User: The target is Archease: MAYSYVFRDHTADILFEVHANSSRDICKGAALALFETMVDPTSVAGTNTFQVHVDADTIEHLLFDFLSELIFIKDAEAVIFKDLSVKILETGDGLELEAEITGDHIDLPKHDLKVDVKAVTLHLFKVEEKDGLWNATVLLDI
The starting minibinder is: QTSFYRSHKVKTKDGRTWRVFTGSVDVMAESASLDVDKDGNPTRVYLTIDGKEYSKEVEPDPNKLYYLPYGPDRVAVIRVQPR

Modelled complex:
């Protein structure tokens, strides 16, 4: 299994953990957890696509900025997401993430919306790797 | 329709780092920079799109969206957040 995640109870915010076997899959798993926080993914057809580029010096910074970009797109376009593909490239100066996100414009009779996420926070945000095993903790401001 | 999204890391002269999220229609925004006030808060965003510079007044509200015209039928969407 390339990745996994689990939801945890937290006060007024939502906290999730992701486990994966690669930097690509930690980013993909975290994005899928964010999507599932906001909507039942089976209610989303995924007929629209969005191209995303993020660069950073570490995987931790890369993931933080990537999740923040997804929230930006959701707000800017009034869309909800279903799935994604992710590619991470190492460059001489750092890391680049390229993603294609699938989703649809929000349609309230159709989409089974859950929680509107305002932001990813730096509080409790962490990405760690040891011996090829990746773990991430993400706290969402709702 | 907006389909090209990028985040830009901008360091201001007071040493703070900001994230400028941009979405554009036909081409990805190339670069971003910021003016700040005396307290270091952003007051204006500059974007380079297709080789031309455009700007928009902003406020220090990390959740607010700004819309920047860069052509007759083209508008970029912007959000500015602290790092």
């Amino acid at each position: 299994m390339a990745y996994s995640y689990v939801f945890r109870d937290h006060t007024a915010d939502i906290l999730f953990e992701v486990h994966a076997n690669s930097s690509r899959d930690i980013c993909k798993g975290a994005a899928l957890a964010l999507f599932e926080t906001m909507v039942d993914p089976t209610s989303v057809a995924g007929t629209n696509t969005f191209q995303v580029h993020v660069d950073a010096d570490t995987i931790e910074h890369l993931l933080f900025d990537f999740l923040s970009e997804l929230i930006f797109i959701k707000d800017a376009e009034a869309v909800i997401f279903k799935d994604l593909s992710v590619k991470i490239l190492e460059t001489g100066d750092g890391l680049e993430l390229e993603a294609e996100i699938t989703g649809d414009h929000i349609d309230l009779p159709k989409h089974d919306l859950k929680v509107d996420v305002k932001a990813v926070t730096l509080h409790l945000f962490k990405v760690e790797e040891k011996d090829g095993l990746w773990n991430a903790t993400v706290l969402l401001d709702i | 329709q907006t389909s090209f999204y990028r985040s830009h890391k901008v360091k201001t002269k007071d040493g703070r780092t900001w994230r400028v999220f941009t979405g554009s229609v036909d081409v990805m925004a190339e670069s971003a920079s910021l003016d700040v006030d005396k307290d270091g808060n952003p007051t204006r965003v500059y974007l380079t799109i297709d080789g031309k510079e455009y700007s928009k007044e902003v406020e220090p509200d990390p959740n607010k969206l700004y819309y920047l015209p860069y052509g007759p039928d083209r508008v970029a969407v912007i959000r500015v957040q602290p790092r």

Advisor: All structures and binding effects discussed here are computed, not measured.

User: Binder loop residue R83 rests against the target's H61 and hydrogen-bonds to it. What would you expect from R83->E?

Advisor: Expect weaker binding, likely. No reliable pose emerges, but the target's nearby D57 and D65 may repel glutamate.

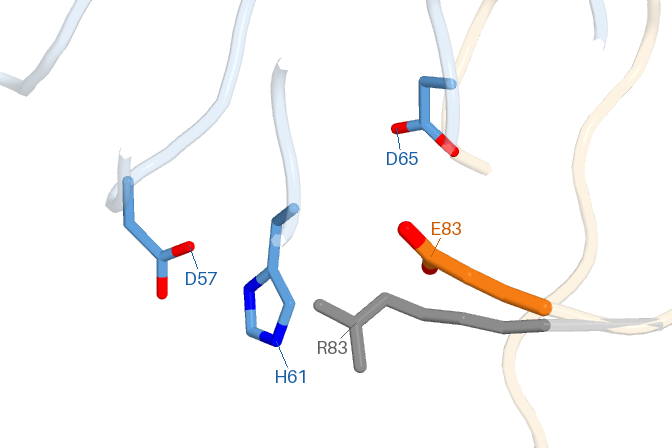
R83->E is overlaid on the earlier pose, with the old side chain gray, the new one orange, and target D57, H61 and D65 blue. Throughout, dashed lines are the polar contacts of just the one model drawn; the description keeps to bonds found in a majority of the models.

User: V77, on binder strand 7, sits against target F72 and A76. Would V77->M bind differently from the template, the best design so far?

Advisor: Yes, more weakly, by prediction. Its placement is uncertain; methionine may be too long for this hydrophobic spot.

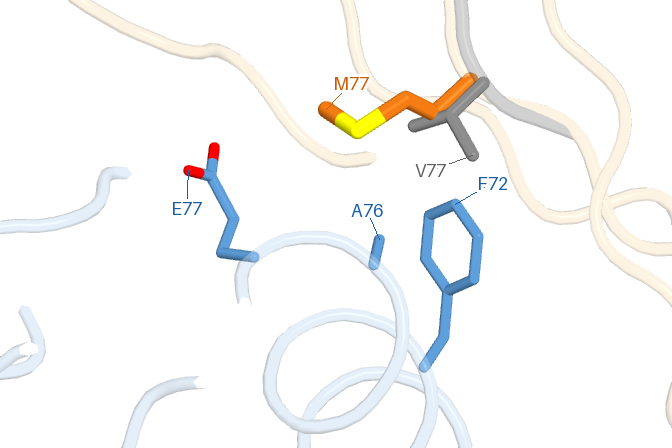
V77->M is shown with target F72, A76 and E77.

User: Binder loop residue L65 touches target F72, D75 and A76. Is the L65->R variant worse at binding?

Advisor: Yes, it is predicted to be worse, with no dependable pose. A charge may suit this largely nonpolar patch poorly.

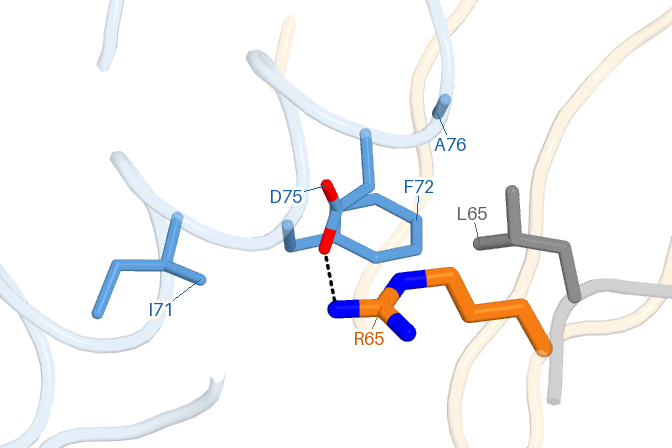
L65->R is shown with target I71, F72, D75 and A76.

User: What would you expect from L65->Y at that same patch?

Advisor: Expect weaker binding, probably. The complex is again unresolved. Since neutral tyrosine also loses, leucine's size and shape may matter too.

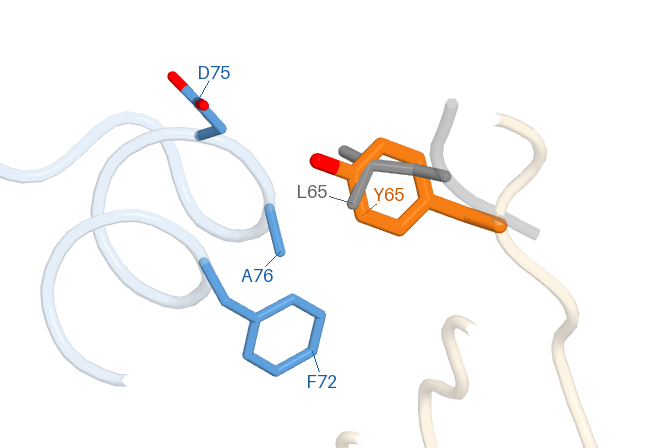
L65->Y appears beside target F72, D75 and A76.

User: Would R83->M, replacing the arginine on target H61, change binding?

Advisor: No, predicted binding is essentially unchanged, so the template stays. Methionine only grazes target L122, and binder R19 loses its hydrogen bond to target S68. The H61 contact seems dispensable, suggesting that glutamate's problem is its charge.

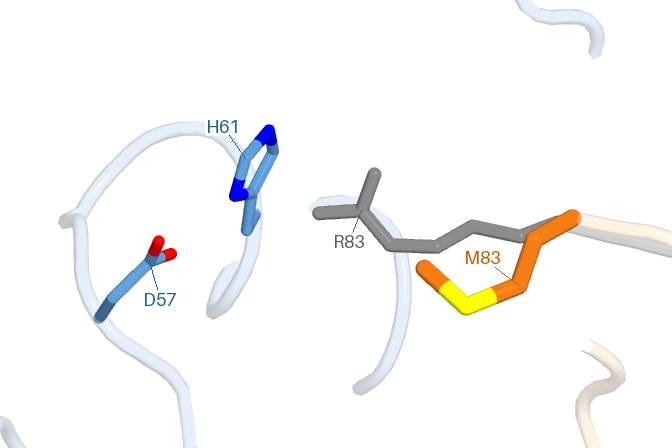
R83->M appears beside target D57 and H61.

User: Is V77->L, at the valine touching target F72 and A76, worse than the template?

Advisor: Yes, it is modelled as worse, without a trustworthy pose. Both larger hydrophobic replacements lose, so the site probably favors compact, beta-branched valine.

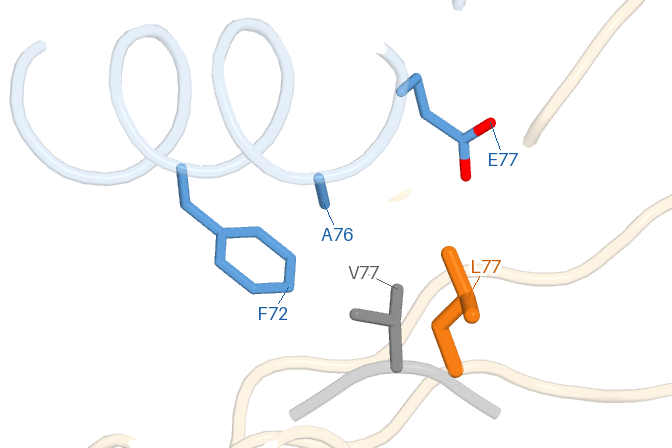
V77->L is shown with target F72, A76 and E77.

User: Binder loop residue K64 has no consistent target contact. What would you expect from K64->A?

Advisor: Expect much stronger binding; this variant becomes the template. Alanine makes no lasting contact either, so the contacts do not explain the gain.

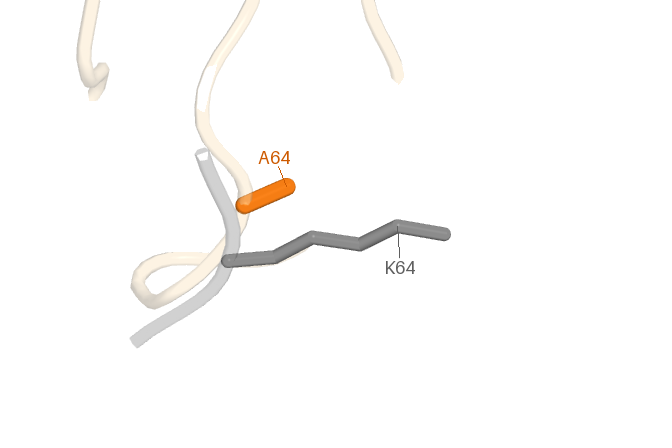
K64->A is shown with no target residue close enough to draw.

User: In this template, K9 on binder strand 1 just brushes target D57. Would K9->R bind differently?

Advisor: Yes, far more strongly in the prediction, and the mutation joins K64->A in the template. Arginine lies against target H61 and forms a salt bridge with D65. Its longer reach and flat, charged tip probably let it engage both.

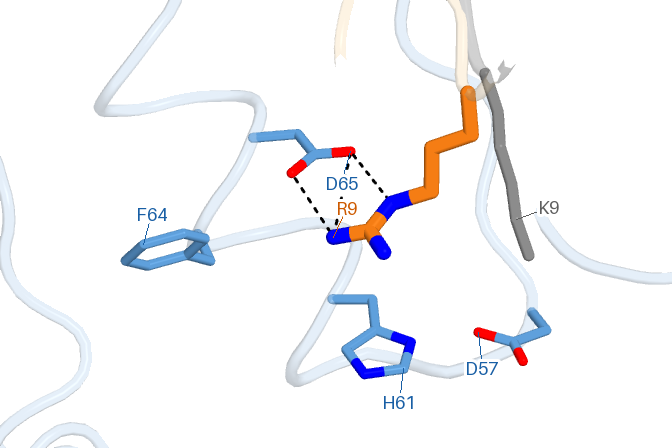
K9->R appears among target D57, H61, F64 and D65.

User: Q81, on binder strand 7, lightly touches target S68. Is Q81->E worse?

Advisor: Yes, it is predicted to be far worse. Glutamate finds no stable partner, binder M28 loses target Q51 and V52, and binder R79 stops packing against target D75. Added negative charge may be unwelcome near this acidic helix.

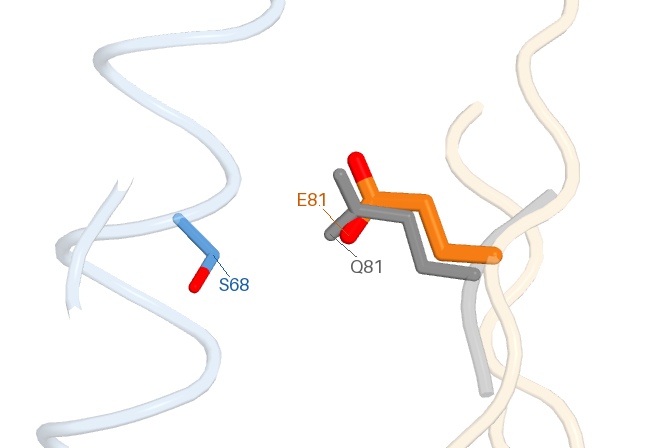
Q81->E is shown with target S68.

User: Binder loop residue T2 grazes target F50 and E77. What would you expect from T2->A?

Advisor: Expect weaker binding, likely. Alanine's backbone hydrogen-bonds to target E77, and binder Y5 gains target V52. However, binder S7 loses its bond to target E69, and binder M28 leaves target Q51 and V52, losses that may outweigh the gains.

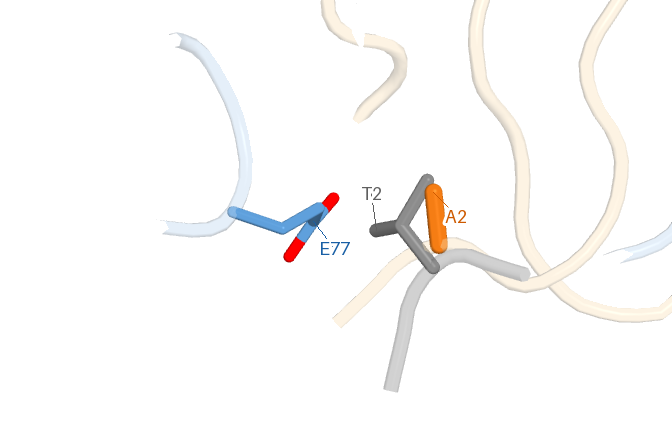
T2->A appears beside target E77.

User: S7, on binder strand 1, hydrogen-bonds through its backbone to target E69 and the backbone of H53. Would S7->Q bind differently?

Advisor: Yes, far more weakly, as modelled. Glutamine touches and hydrogen-bonds to target D65 (at its backbone) and E69, but binder S3, F4 and Y5 lose their contacts with target Q51. The larger side chain may pry the paired strands apart.

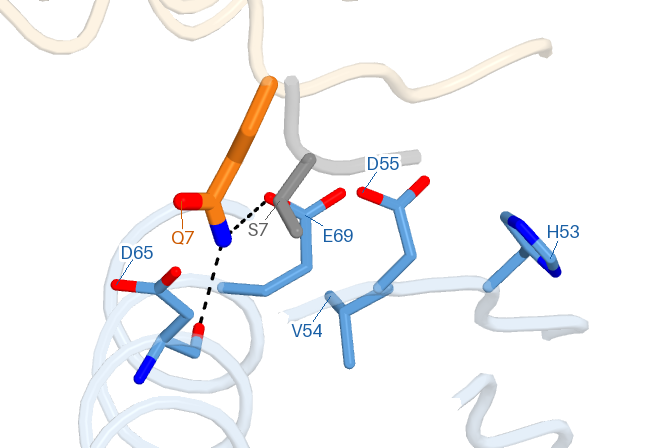
S7->Q is shown with target H53, V54, D55, D65 and E69.

User: Y5, on binder strand 1, nestles among target F50, E69, F72, I73 and E77, hydrogen-bonds to E77, and pairs with the backbone of Q51 and H53. Is Y5->W worse?

Advisor: No, it is predicted to be equivalent, and the template keeps tyrosine. Tryptophan preserves the pairing and adds target V52 and A76, but gives up E69 and the hydrogen bond to E77. Binder M28 also loses target Q51 and V52. The extra nonpolar packing plausibly offsets these losses.

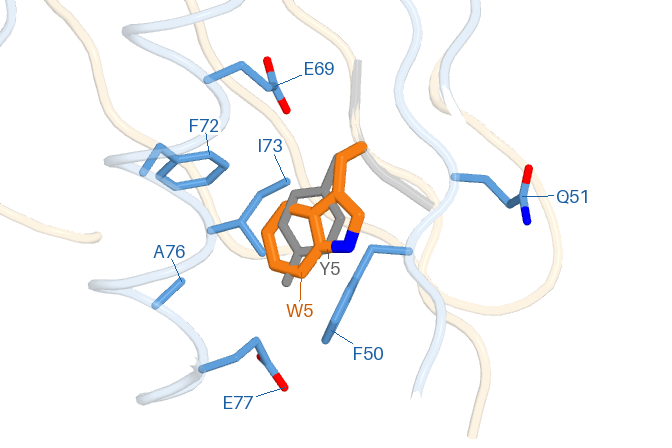
Y5->W appears among target F50, Q51, E69, F72, I73, A76 and E77.

User: R19, on binder strand 2, leans on target F64, forms a salt bridge with D65 and hydrogen-bonds to S68. What would you expect from R19->K?

Advisor: Expect much weaker binding. Lysine keeps only the salt bridge, while binder Y5 and R9 lose packing against target E69 and H61, respectively. Charge alone seems insufficient without arginine's broad guanidinium group.

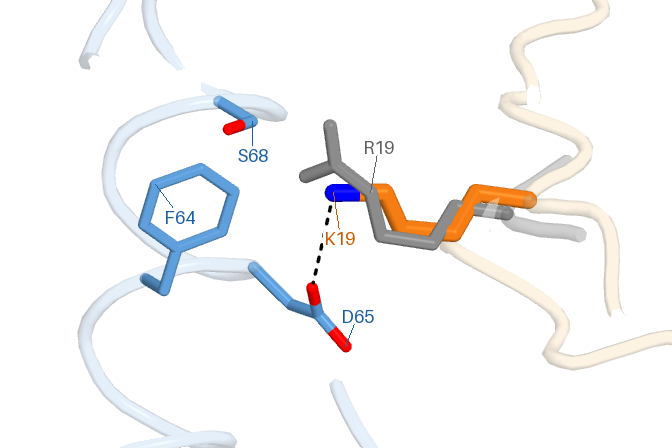
R19->K is shown with target F64, D65 and S68.

User: F21, on binder strand 2, covers target S68, E69 and F72. Would F21->L bind differently?

Advisor: No, essentially no differently in the prediction, so the template stands. Leucine covers the same residues, suggesting that the ring is optional. Binder S7 trades its bond to target E69 for contact with V54. Binder R9 loses target H61 and D65, while binder R19 and R83 gain contacts with D65.

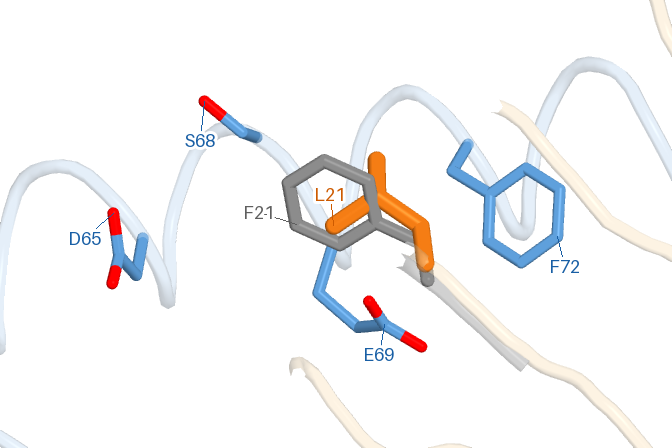
F21->L appears beside target D65, S68, E69 and F72.

User: G23, on binder strand 2, scarcely reaches target F72. Is G23->Y worse?

Advisor: Yes, computed binding is far worse, and no convincing pose emerges. There may be no room for a ring where glycine sits.

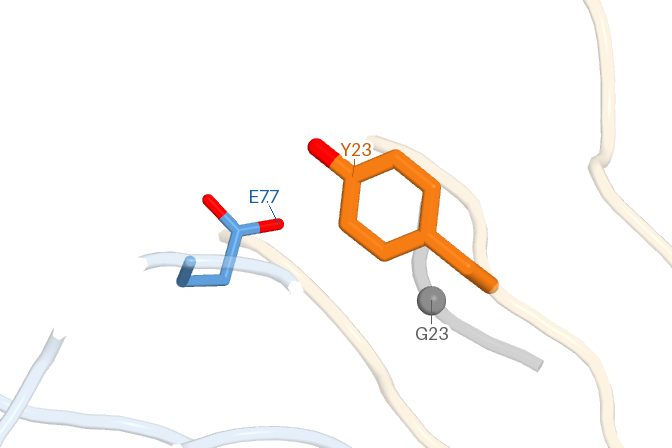
G23->Y is shown with target E77.

User: R6, on binder strand 1, lies against target H53, forms a salt bridge with D55 and bonds through its backbone to E69. What would you expect from R6->H?

Advisor: Expect much weaker binding, probably. Histidine keeps H53 and E69, but the salt bridge becomes a hydrogen bond. Binder Y5 and R19 gain some packing, yet binder S3 and M28 lose target Q51, and binder S7 loses target E69. Giving up the charge pair may loosen the strand.

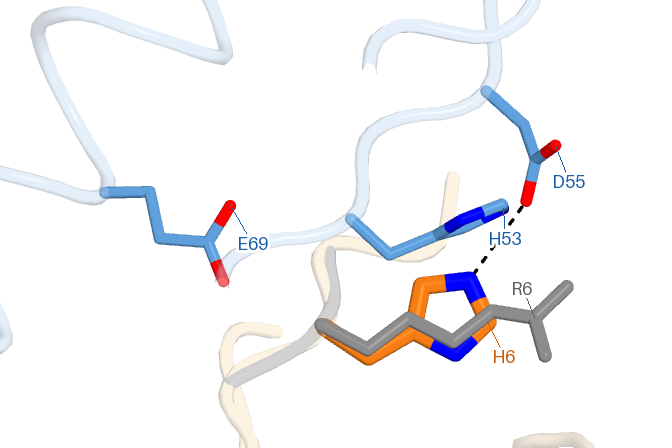
R6->H appears beside target H53, D55 and E69.

User: In the current template, binder L65 touches only target F72. Would L65->R bind differently here?

Advisor: Yes, it is predicted to bind far more weakly. Arginine reaches target F72 and A76 but forms no salt bridge, and binder R79 stops packing against target D75. As before, leucine seems the better fit; arginine may also disturb R79.

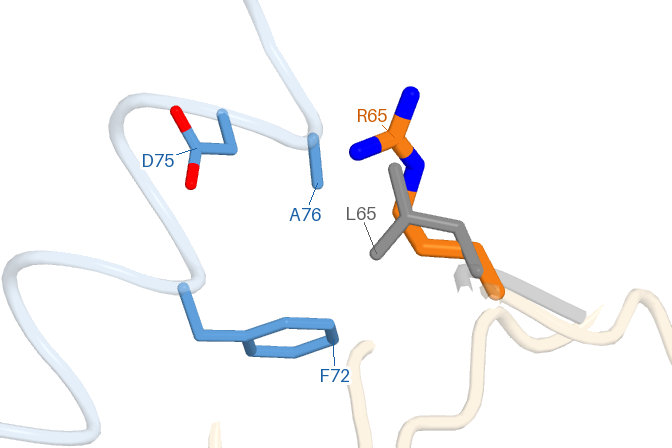
L65->R is shown with target F72, D75 and A76.

User: Which design is best overall?

Advisor: The K64->A/K9->R variant, predicted to bind far better than the start: QTSFYRSHRVKTKDGRTWRVFTGSVDVMAESASLDVDKDGNPTRVYLTIDGKEYSKEVEPDPNALYYLPYGPDRVAVIRVQPR

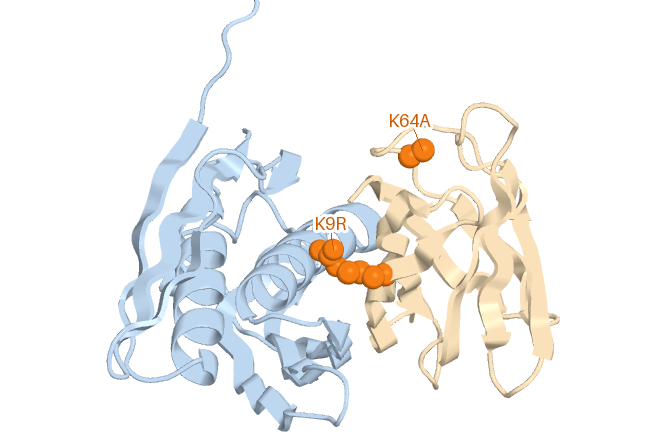
The final complex shows the target in pale blue and the binder in pale orange, with side chains changed from the start as orange spheres.

User: What does this target want from a binder?

Advisor: The predictions favor a binder strand that pairs with target Q51 and H53 through the backbones of S3, Y5 and S7, with a large aromatic at position 5, a small residue at 7, and M28 packed alongside. Around target F72, they favor closely fitted hydrophobic binder residues: phenylalanine or leucine at 21, leucine at 65 and valine at 77.

Binder arginines meet the target's acids, R6 at D55, R9 and R19 at D65, and R79 at D75, though R79 is never varied. Alanine is favored over lysine at binder position 64, for reasons the contacts leave open.

In the binder, the predictions argue against glutamate at 81 or 83, extra bulk at 7, 23, 65 or 77, alanine at 2, histidine at 6, and lysine at 9 or 19.